Substitutions in an antibody Fv modeled against an Anaerostipes HTH domain-containing protein

A phenylalanine on one of the target's helices offered an aromatic ring to both chains of the starting antibody Fv. The target was an HTH domain-containing protein from Anaerostipes, possibly a single domain of it. All structures and binding effects described here, however plausible, were computed and not measured.

Target sequence: MKRRSTEIMQAILRSKENDISAKQFMSRYDISRRTLKNDINEINDFLKTISMEEILITEDGSFKFGGGCLTEKQ

Starting Fv: VH: QVQLVQSGAEVKKPGSSVKVSCKASGGTFSKAAISWVRQAPGQGLEWMGRIVPEDGTTNYAQKFQGRVTITADKSTSTAYMELSSLRSEDTAVYYCARDLGDGKNGYQILAYWGQGTLVTVSS VL: DIQMTQSPSSVSASVGDRVTITCRASQGDDYLVAWYQQTPGKAPKLLIYAGFLRHSGVPSRFSGSGSGTDFTLTISSLQPEDFATYYCQQTSRTSSTFGPGTKVDIK

Co-folded model of the target and the binder:
């Protein structure tokens, strides 16, 4: 998995609050929305292999888990 | 619980081959990769290769390409590693290990390990 | 194949010490890192995967960090059962490479 995707995944999974947004990652890494979506897809491919719920971008640019069933913070 | 039970220790002569078995229980055998990892006495871990039992896909470390064959039998939930043209430096404990998740495209995160099989190659 | 190094190769420590082990990959992209503990005579045990995620049953004193080429395993307060050899692993879907190991001994 690419370094940028790993860093984004770690930031999202370690977050305790909604202080992380798609716009913040796009600005921090100087990347397009398309590139960020590709990174999220790569992250979700990994999460699927370990039976974790996928990460979704909300309408307001935050992140959530599909189905809402990570039973606790991993 | 995923459990991996390996065949017993073997003593081999140089130039021969060895085939070590690894029987899995307690999980879905066909979907997760099984890796083989060896450790020479007093040395570190060395990844040899893996198989995905569902479709038989294999990948081998460059060092072992041409000498190692990894196979799987889904009907018995057993993986095998065969190493040919044995030399004294092939003396090691051979482990099988299973990937963490039930996905055929896993990242070789080795969560479940067999007990190891000592192979001694002596003249 | 990617080469992996570990530092230090060994460390002498006392119960209660903070121990930090560093792993470095020869290339900076397209892999994940896991950490393993091995006590003599036993198979390795998965501690940390994806650089920071603890495997089930691993005590919280074990933590992982890093990305790119530099990765760190930290034991915040060393316990008697933690005297072992620690291996990092660079891993992709089709290949894997272990580091040479770091031995943690009683001081």
């Amino acid at each position: 998995m690419k370094r940028r995707s790993t860093e984004i995944m770690q930031a999202i999974l370690r977050s305790k609050e909604n202080d992380i947004s798609a716009k913040q990652f796009m600005s921090r890494y100087d990347i397009s929305r398309r590139t960020l979506k590709n990174d999220i897809n790569e992250i979700n491919d990994f999460l699927k292999t370990i039976s974790m719920e996928e990460i979704l971008i909300t309408e307001d640019g935050s992140f959530k888990f599909g189905g809402g069933c990570l039973t606790e913070k991993q | 619980q995923v459990q991996l039970v390996q065949s017993g220790a073997e003593v081999k002569k140089p130039g021969s081959s060895v085939k070590v078995s690894c029987k899995a229980s307690g999980g879905t055998f066909s979907k997760a990769a099984i890796s083989w990892v060896r450790q020479a006495p007093g040395q570190g871990l060395e990844w040899m290769g893996r198989i995905v039992p569902e479709d038989g896909t294999t990948n081998y470390a460059q060092k072992f390409q041409g000498r190692v064959t990894i196979t799987a039998d889904k009907s018995t939930s057993t993986a095998y590693m065969e190493l040919s043209s044995l030399r004294s430096e092939d003396t090691a404990v051979y482990y099988c290990a299973r990937d963490l998740g039930d996905g055929k495209n896993g990242y070789q995160i080795l969560a479940y390990w067999g007990q190891g099989t000592l192979v001694t190659v002596s003249s | 194949d990617i080469q992996m190094t570990q530092s230090p190769s060994s460390v002498s420590a006392s119960v209660g010490d903070r121990v930090t082990i560093t792993c470095r990959a020869s290339q900076g992209d397209d892999y994940l890192v896991a950490w393993y503990q091995q006590t003599p005579g036993k198979a390795p045990k998965l501690l940390i995967y994806a650089g920071f995620l603890r495997h089930s049953g691993v005590p919280s004193r074990f933590s992982g960090s890093g990305s790119g080429t530099d990765f760190t395993l930290t034991i915040s307060s060393l316990q008697p059962e933690d005297f072992a050899t620690y291996y990092c692993q660079q891993t992709s879907r089709t290949s894997s490479t272990f580091g040479p190991g770091t031995k943690v001994d009683i001081k």

HC and LC mark the binder's heavy and light chains, each numbered sequentially and not by an antibody scheme. In the starting model, target Phe46 lay against HC Tyr107, HC Ile109, LC Leu32 and LC Ala50, while HC Leu100 met target Ile50. LC Asp29 and LC Tyr31 hydrogen-bonded to the target's N-terminal backbone, and LC Phe52 covered a helical patch at target Gln10, Leu13 and Arg14. Each design was made from, and compared with, the baseline, meaning the best design up to that point.

Design 1. Following LC Phe52Ser, the Fv was predicted to bind the target more weakly. The phenylalanine in CDR-L2 had rested across target Gln10, Leu13 and Arg14, whereas serine only grazed Gln10. A broad ring can cover both a leucine and the aliphatic stems of polar side chains, and the small serine probably left that surface exposed. The baseline was unchanged.

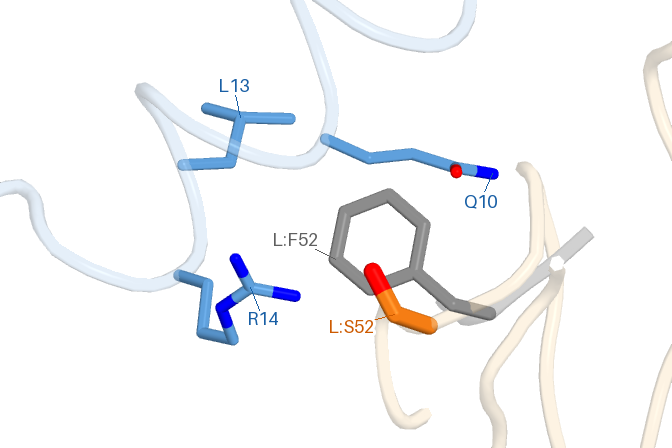
LC Phe52Ser beside target Gln10, Leu13 and Arg14, with the old side chain in gray, the new one in orange and target residues in blue. Here and below, any dashes link polar atoms that lie close in one sampled model; the text goes by what most predictions agree on, which may be fewer bonds.

Design 2. Once HC Tyr107Thr, LC Asp30Asn and LC Tyr31Glu were introduced, the Fv was expected to bind far more loosely. No reliable pose emerged, so the new contacts were unknown. Previously HC Tyr107 had leaned on target Phe46, LC Tyr31 had shared a backbone hydrogen bond with target Met1, and LC Asp30 had brushed Met1 and Lys2. Losing an aromatic partner for Phe46 was a plausible cost, but the substitutions could not be judged separately. None was kept.

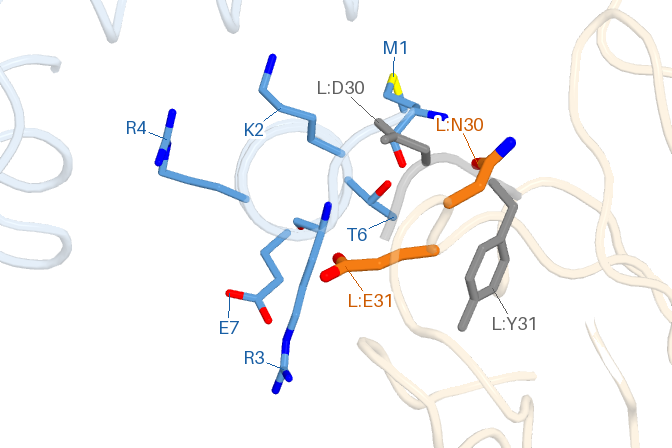
LC Tyr31Glu and LC Asp30Asn, laid onto the earlier design's pose, with target Met1 through Arg4, Thr6 and Glu7.

Design 3. Predicted affinity after HC Gly106Ser, LC Asp30Gly and LC Leu32Phe stood far below that of the baseline. This variant also could not be placed with confidence. In the baseline, LC Leu32 bridged target Met1 and Phe46, while HC Gly106 lay lightly against target Thr49 and LC Asp30 against the N-terminus. A bulkier bridge or a more flexible CDR-L1 might have been responsible, though this design isolated neither. The set was dropped.

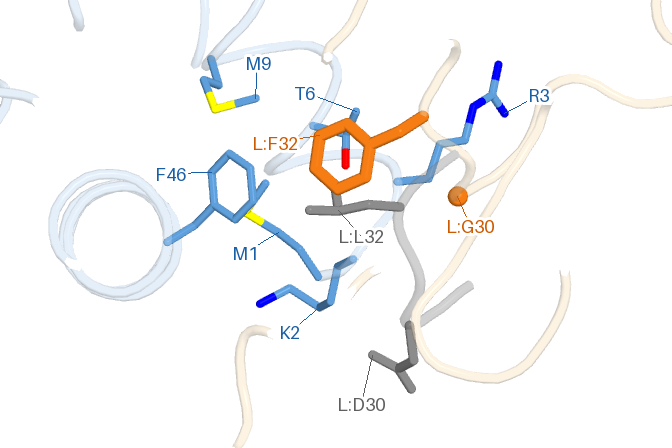
LC Leu32Phe and LC Asp30Gly with target Met1, Lys2, Arg3, Thr6, Met9 and Phe46.

Design 4. When introduced into the Fv, LC Leu53Val severely impaired predicted binding. The CDR-L2 leucine had made only glancing contact with target Leu13 and Gln74, yet the valine variant had no dependable pose. Valine is shorter and branches nearer the backbone, which might have disturbed the loop beside LC Phe52. The contacts alone did not explain so large a loss, and leucine stayed.

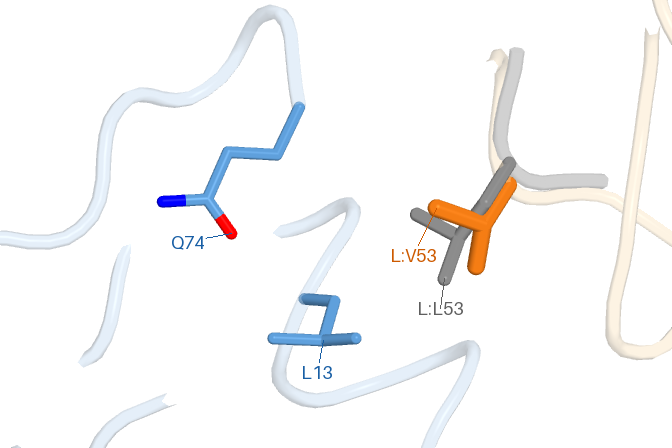
LC Leu53Val with target Leu13 and Gln74.

Design 5. With HC Asn105Gln in place, predicted binding fell. Both amides only skimmed target Thr49 from CDR-H3, so the extra methylene gained no contact, and the reason for the decline was not evident. Asparagine was retained.

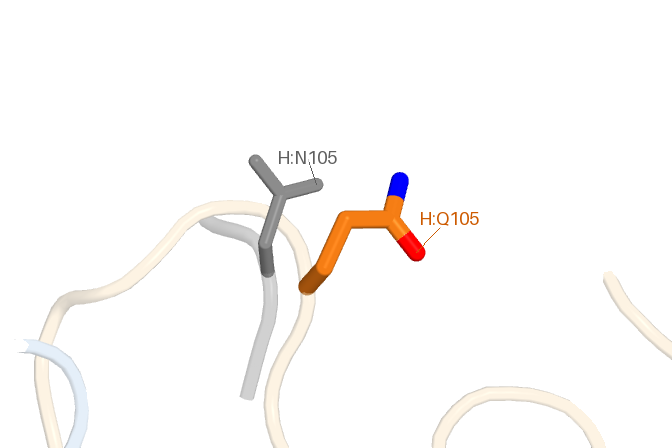
HC Asn105Gln, with no target residue close enough to be drawn.

Design 6. When LC Ala50Glu was modeled, the complex was greatly destabilized. The CDR-L2 alanine had set its methyl group against target Phe46 and hydrogen-bonded through its backbone to target Gln10. The glutamate variant gave no trustworthy pose. A long, charged side chain probably could neither fit nor stay hydrated in this close, nonpolar spot. It was not adopted.

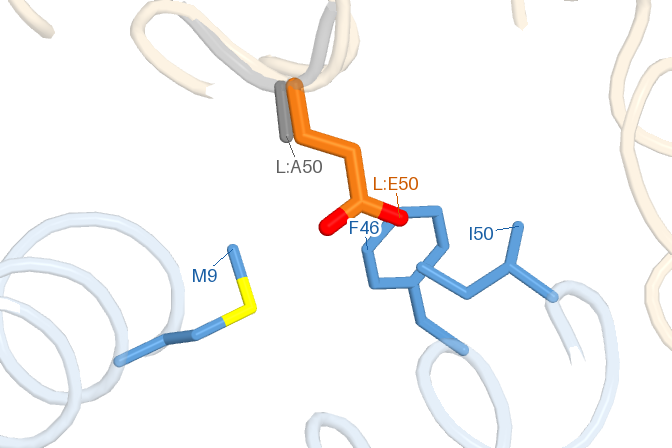
LC Ala50Glu, laid onto the earlier design's pose, with target Met9, Phe46 and Ile50.

Design 7. Following LC Tyr31Phe, the Fv was predicted to bind more strongly. The backbone hydrogen bond between this CDR-L1 position and target Met1 was present before and after, as expected for a bond that does not involve the hydroxyl. Removing that group might have made the ring easier to shield from water, but no change in its contacts accounted for the gain. This design became the baseline.

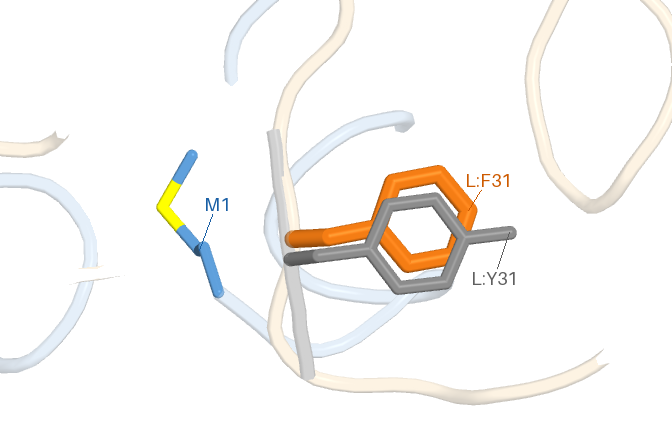
LC Tyr31Phe with target Met1.

Design 8. Once LC Leu32Ile was introduced, the modeled Fv bound far more loosely. Leucine had reached both target Met1 and Phe46, but isoleucine kept only Phe46. LC Asp29 also lost its hydrogen bond to the backbone of target Arg3, and LC Leu53 lost the packing against target Leu13 that it showed in this baseline. Because these isomers are alike in size and hydrophobicity, the result pointed to shape: branching at the beta carbon seemed to suit the bridge poorly. Leucine stayed.

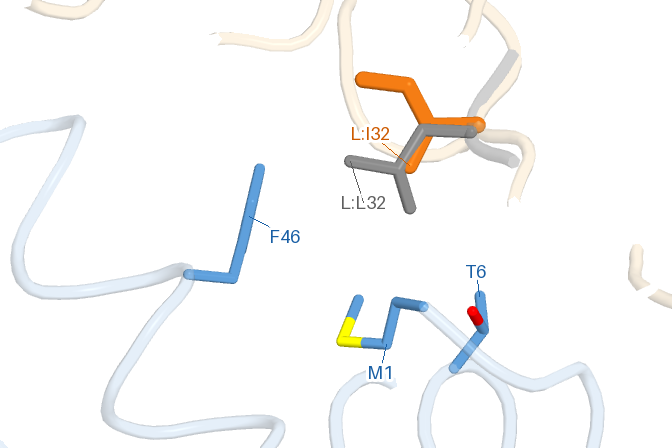
LC Leu32Ile with target Met1, Thr6 and Phe46.

Design 9. Computed affinity after LC Leu32Phe, now made alone, stood far below that of the baseline. The ring kept target Met1 and Phe46 and extended to Thr6 and Met9, but neighboring LC Phe31 lost its backbone hydrogen bond to Met1. The added bulk may have pushed CDR-L1 and the target's N-terminus out of alignment, so that touching more of the target brought no benefit. This substitution could also have sufficed to cause the loss in design 3. It was discarded.

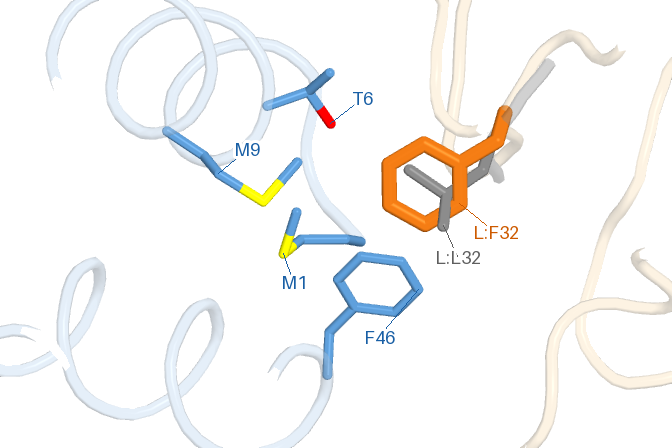
LC Leu32Phe with target Met1, Thr6, Met9 and Phe46.

Design 10. When introduced together, HC Gly101Arg, LC Tyr49Met and LC Phe52Tyr sharply impaired predicted binding. The model settled on no credible pose. HC Gly101 had lain just within reach of target Thr49 and Ile50, framework LC Tyr49 had grazed Ile50, and LC Phe52 had covered the patch around target Leu13. Arginine might have crowded the space left by glycine, but the lost ring at LC 49 or the added hydroxyl at LC 52 could also have mattered. The baseline stood.

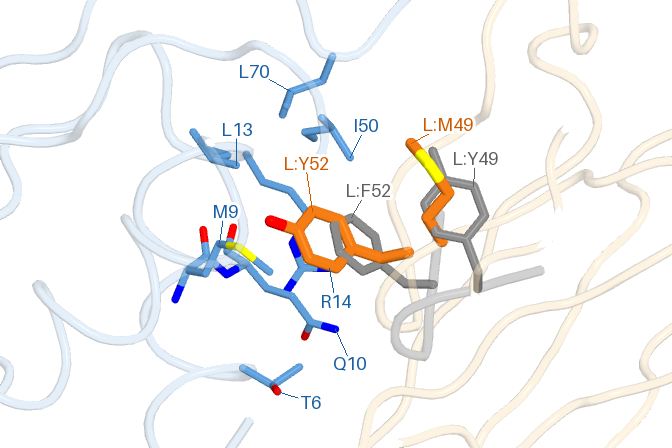
LC Phe52Tyr and LC Tyr49Met with target Thr6, Met9, Gln10, Leu13, Arg14, Ile50 and Leu70.

Design 11. With HC Asp102Glu in place, predicted binding rose. This CDR-H3 position shared a backbone hydrogen bond with target Thr49 whichever acid it carried. Elsewhere, LC Asp30 no longer sat close to the like-charged target Glu42, and LC Leu53 lost its packing against target Leu13. Relief of that repulsion may have helped, although how a longer side chain on the other chain would bring it about was unclear. The glutamate was carried forward with LC Phe31.

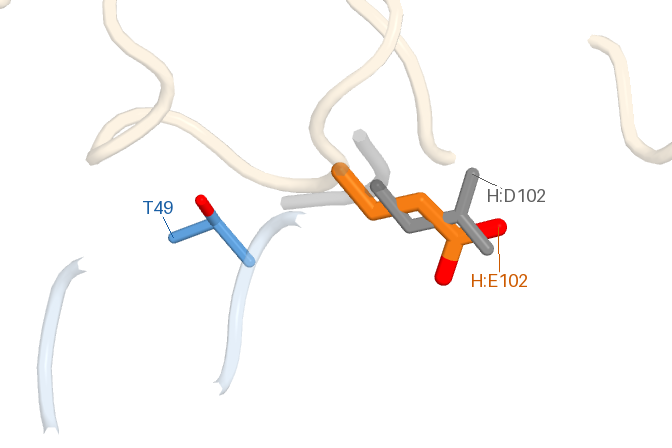
HC Asp102Glu with target Thr49.

Design 12. When HC Val52Asp was modeled, the complex was strongly destabilized. The CDR-H2 valine had no persistent contact with the target, and the aspartate variant yielded no convincing pose. The interface therefore offered no explanation, and any effect was presumably indirect. The baseline was unchanged.

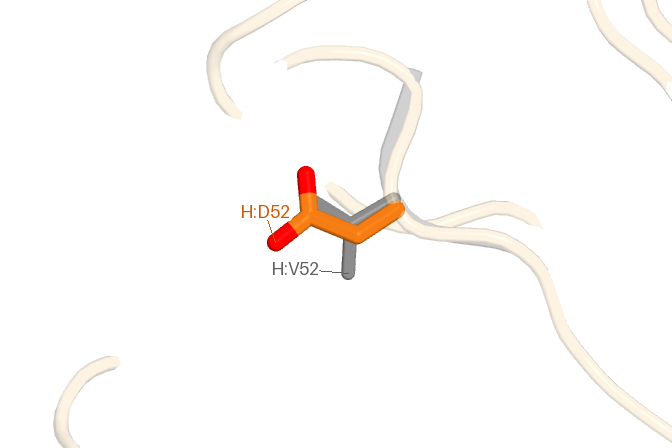
HC Val52Asp, laid onto the earlier design's pose, with no target residue near enough to be drawn.

Design 13. Following LC Asp29Gln, LC Asp30Gln and LC Phe31Tyr, the Fv was predicted to bind much more weakly. LC Asp29 had nestled against target Lys2 and hydrogen-bonded to the backbone of Arg3, while glutamine merely brushed Met1 and Arg3. Position 30 lost its backbone hydrogen bond to target Met1, although position 31 kept its own. Short acidic side chains probably suited the basic N-terminus better than long neutral ones. The return to tyrosine also undid an earlier gain, so the loss could not be apportioned. None was kept.

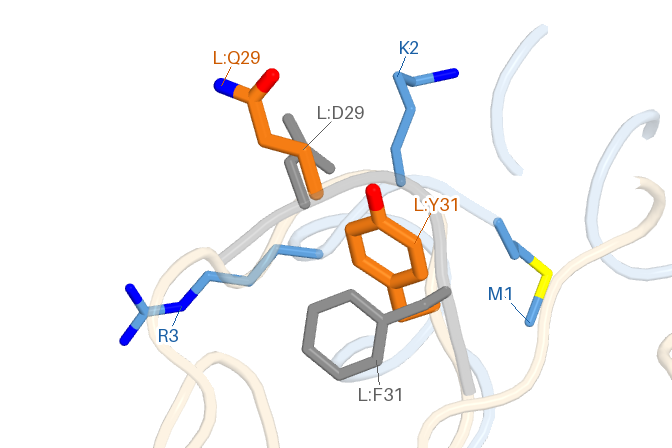
LC Phe31Tyr and LC Asp29Gln with target Met1, Lys2 and Arg3.

Design 14. Once LC Thr91Ser was introduced, the Fv was expected to bind more loosely. Neither residue at this CDR-L3 position made lasting contact with the target. However, LC Asp30 lost its backbone hydrogen bond to target Met1 and again approached target Glu42. The threonine methyl may have helped to brace CDR-L1 from within the antibody. Threonine was retained.

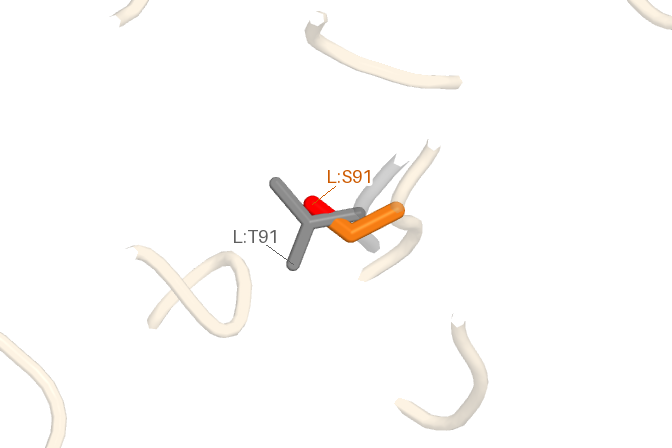
LC Thr91Ser, with no target residue close enough to be drawn.

Design 15. Predicted affinity after HC Gly101Ala, LC Leu32Phe and LC Phe52Gly stood far below that of the baseline. Several contacts appeared: HC Ala101 pressed against target Thr49, LC Tyr49 against Ile50, and LC Phe32 reached Thr6 as well as Met1 and Phe46. New hydrogen bonds ran from LC Asp30 to the target Met1 backbone and from the LC Gly51 backbone to target Gln10. But LC Phe31 again lost its bond to Met1, and LC Gly52 left the helical patch almost bare. These losses echoed designs 9 and 1 and probably outweighed the additions. The set was dropped, with the alanine's own effect unresolved.

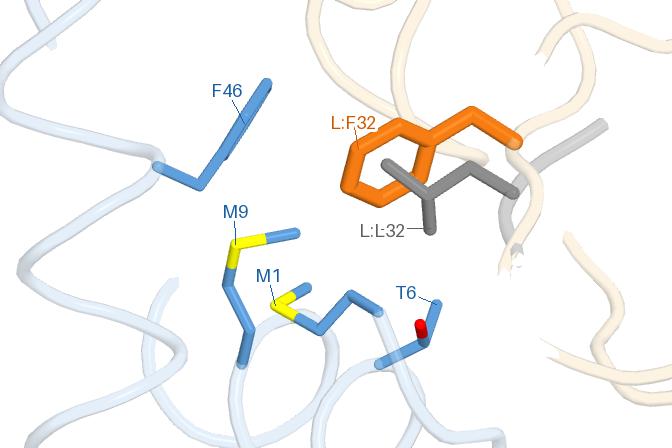
LC Leu32Phe with target Met1, Thr6, Met9 and Phe46.

Design 16. When introduced together, HC Val52Asp, HC Gly106Ser and HC Gln108Asn improved predicted binding. HC Ser106 settled against target Thr49, which glycine had only grazed, while positions 52 and 108 had no stable target contact before or after. HC Asn105 now met target Asp45 and LC Tyr49 met Ile50, suggesting a closer fit along this helix, even though LC Asp30 returned to the vicinity of target Glu42. No single substitution could be credited. HC Val52Asp had been strongly unfavorable alone, so its effect apparently depended on context. All three entered the baseline.

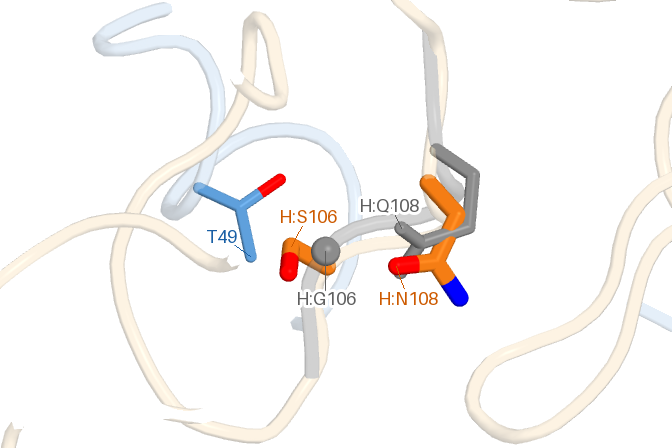
HC Gly106Ser and HC Gln108Asn with target Thr49.

Design 17. With HC Ser106Gln in place, predicted binding fell. Glutamine made only slight contact with target Thr49, where serine had fitted closely, and LC Asp29 lost its packing against target Lys2. The longer, more flexible side chain probably could not tuck in at such short range. Serine was retained.

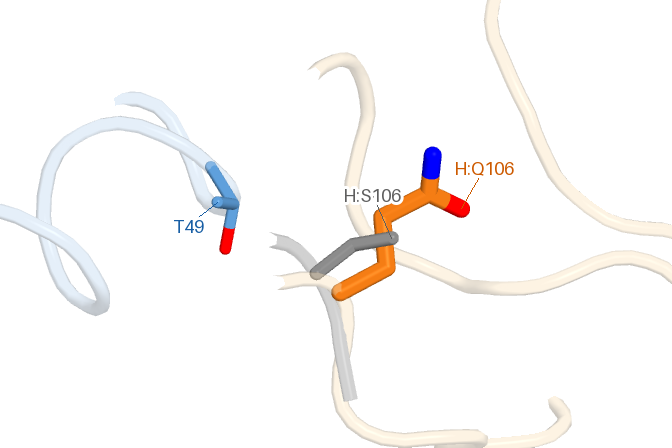
HC Ser106Gln with target Thr49.

The best overall was design 16, predicted to bind far better than the starting Fv and modeled with a confident interface. It carried HC Val52Asp, HC Asp102Glu, HC Gly106Ser, HC Gln108Asn and LC Tyr31Phe.

Final Fv: VH: QVQLVQSGAEVKKPGSSVKVSCKASGGTFSKAAISWVRQAPGQGLEWMGRIDPEDGTTNYAQKFQGRVTITADKSTSTAYMELSSLRSEDTAVYYCARDLGEGKNSYNILAYWGQGTLVTVSS VL: DIQMTQSPSSVSASVGDRVTITCRASQGDDFLVAWYQQTPGKAPKLLIYAGFLRHSGVPSRFSGSGSGTDFTLTISSLQPEDFATYYCQQTSRTSSTFGPGTKVDIK

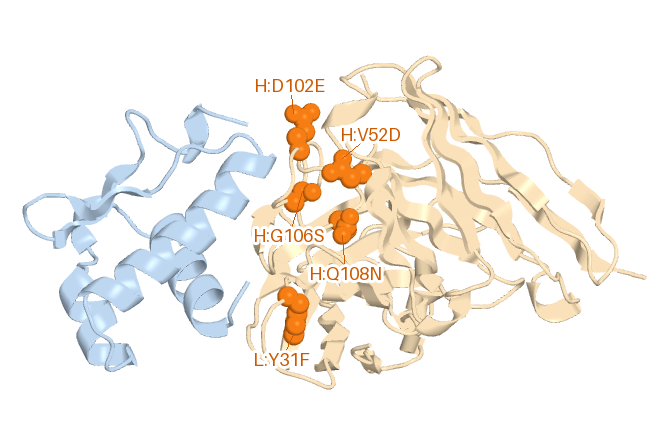
The whole final complex, with the target in pale blue, the binder in pale orange and side chains that differ from the start as orange spheres.

The predictions favored a closely fitted, largely nonpolar surround for target Phe46: a small alanine at LC 50, a leucine at LC 32 that also reached target Met1, and HC Tyr107 and HC Ile109 completing the cluster. In the final model HC Tyr107 also lay against Met1 and hydrogen-bonded to its backbone. The patch at target Gln10, Leu13 and Arg14 favored the broad ring of LC Phe52, with framework LC Gly64, Gly66 and Ser67 hydrogen-bonding to target Arg14, Gln10 and Glu7, respectively.

At the target's N-terminus, the models favored intact backbone hydrogen bonds from CDR-L1, with aspartates retained at LC 29 and 30 and phenylalanine preferred to tyrosine at LC 31. Along target Asp45, Thr49 and Ile50, they favored glutamate over aspartate at HC 102 and short polar residues over glutamine at HC 105 and 106, while HC Leu100 and LC Tyr49 covered the isoleucine.

The predictions argued against glutamate at LC 50, added bulk or beta branching at LC 32, and a small residue at LC 52. They also discouraged trimming LC Leu53 or LC Thr91, although those residues made little or no contact with the target.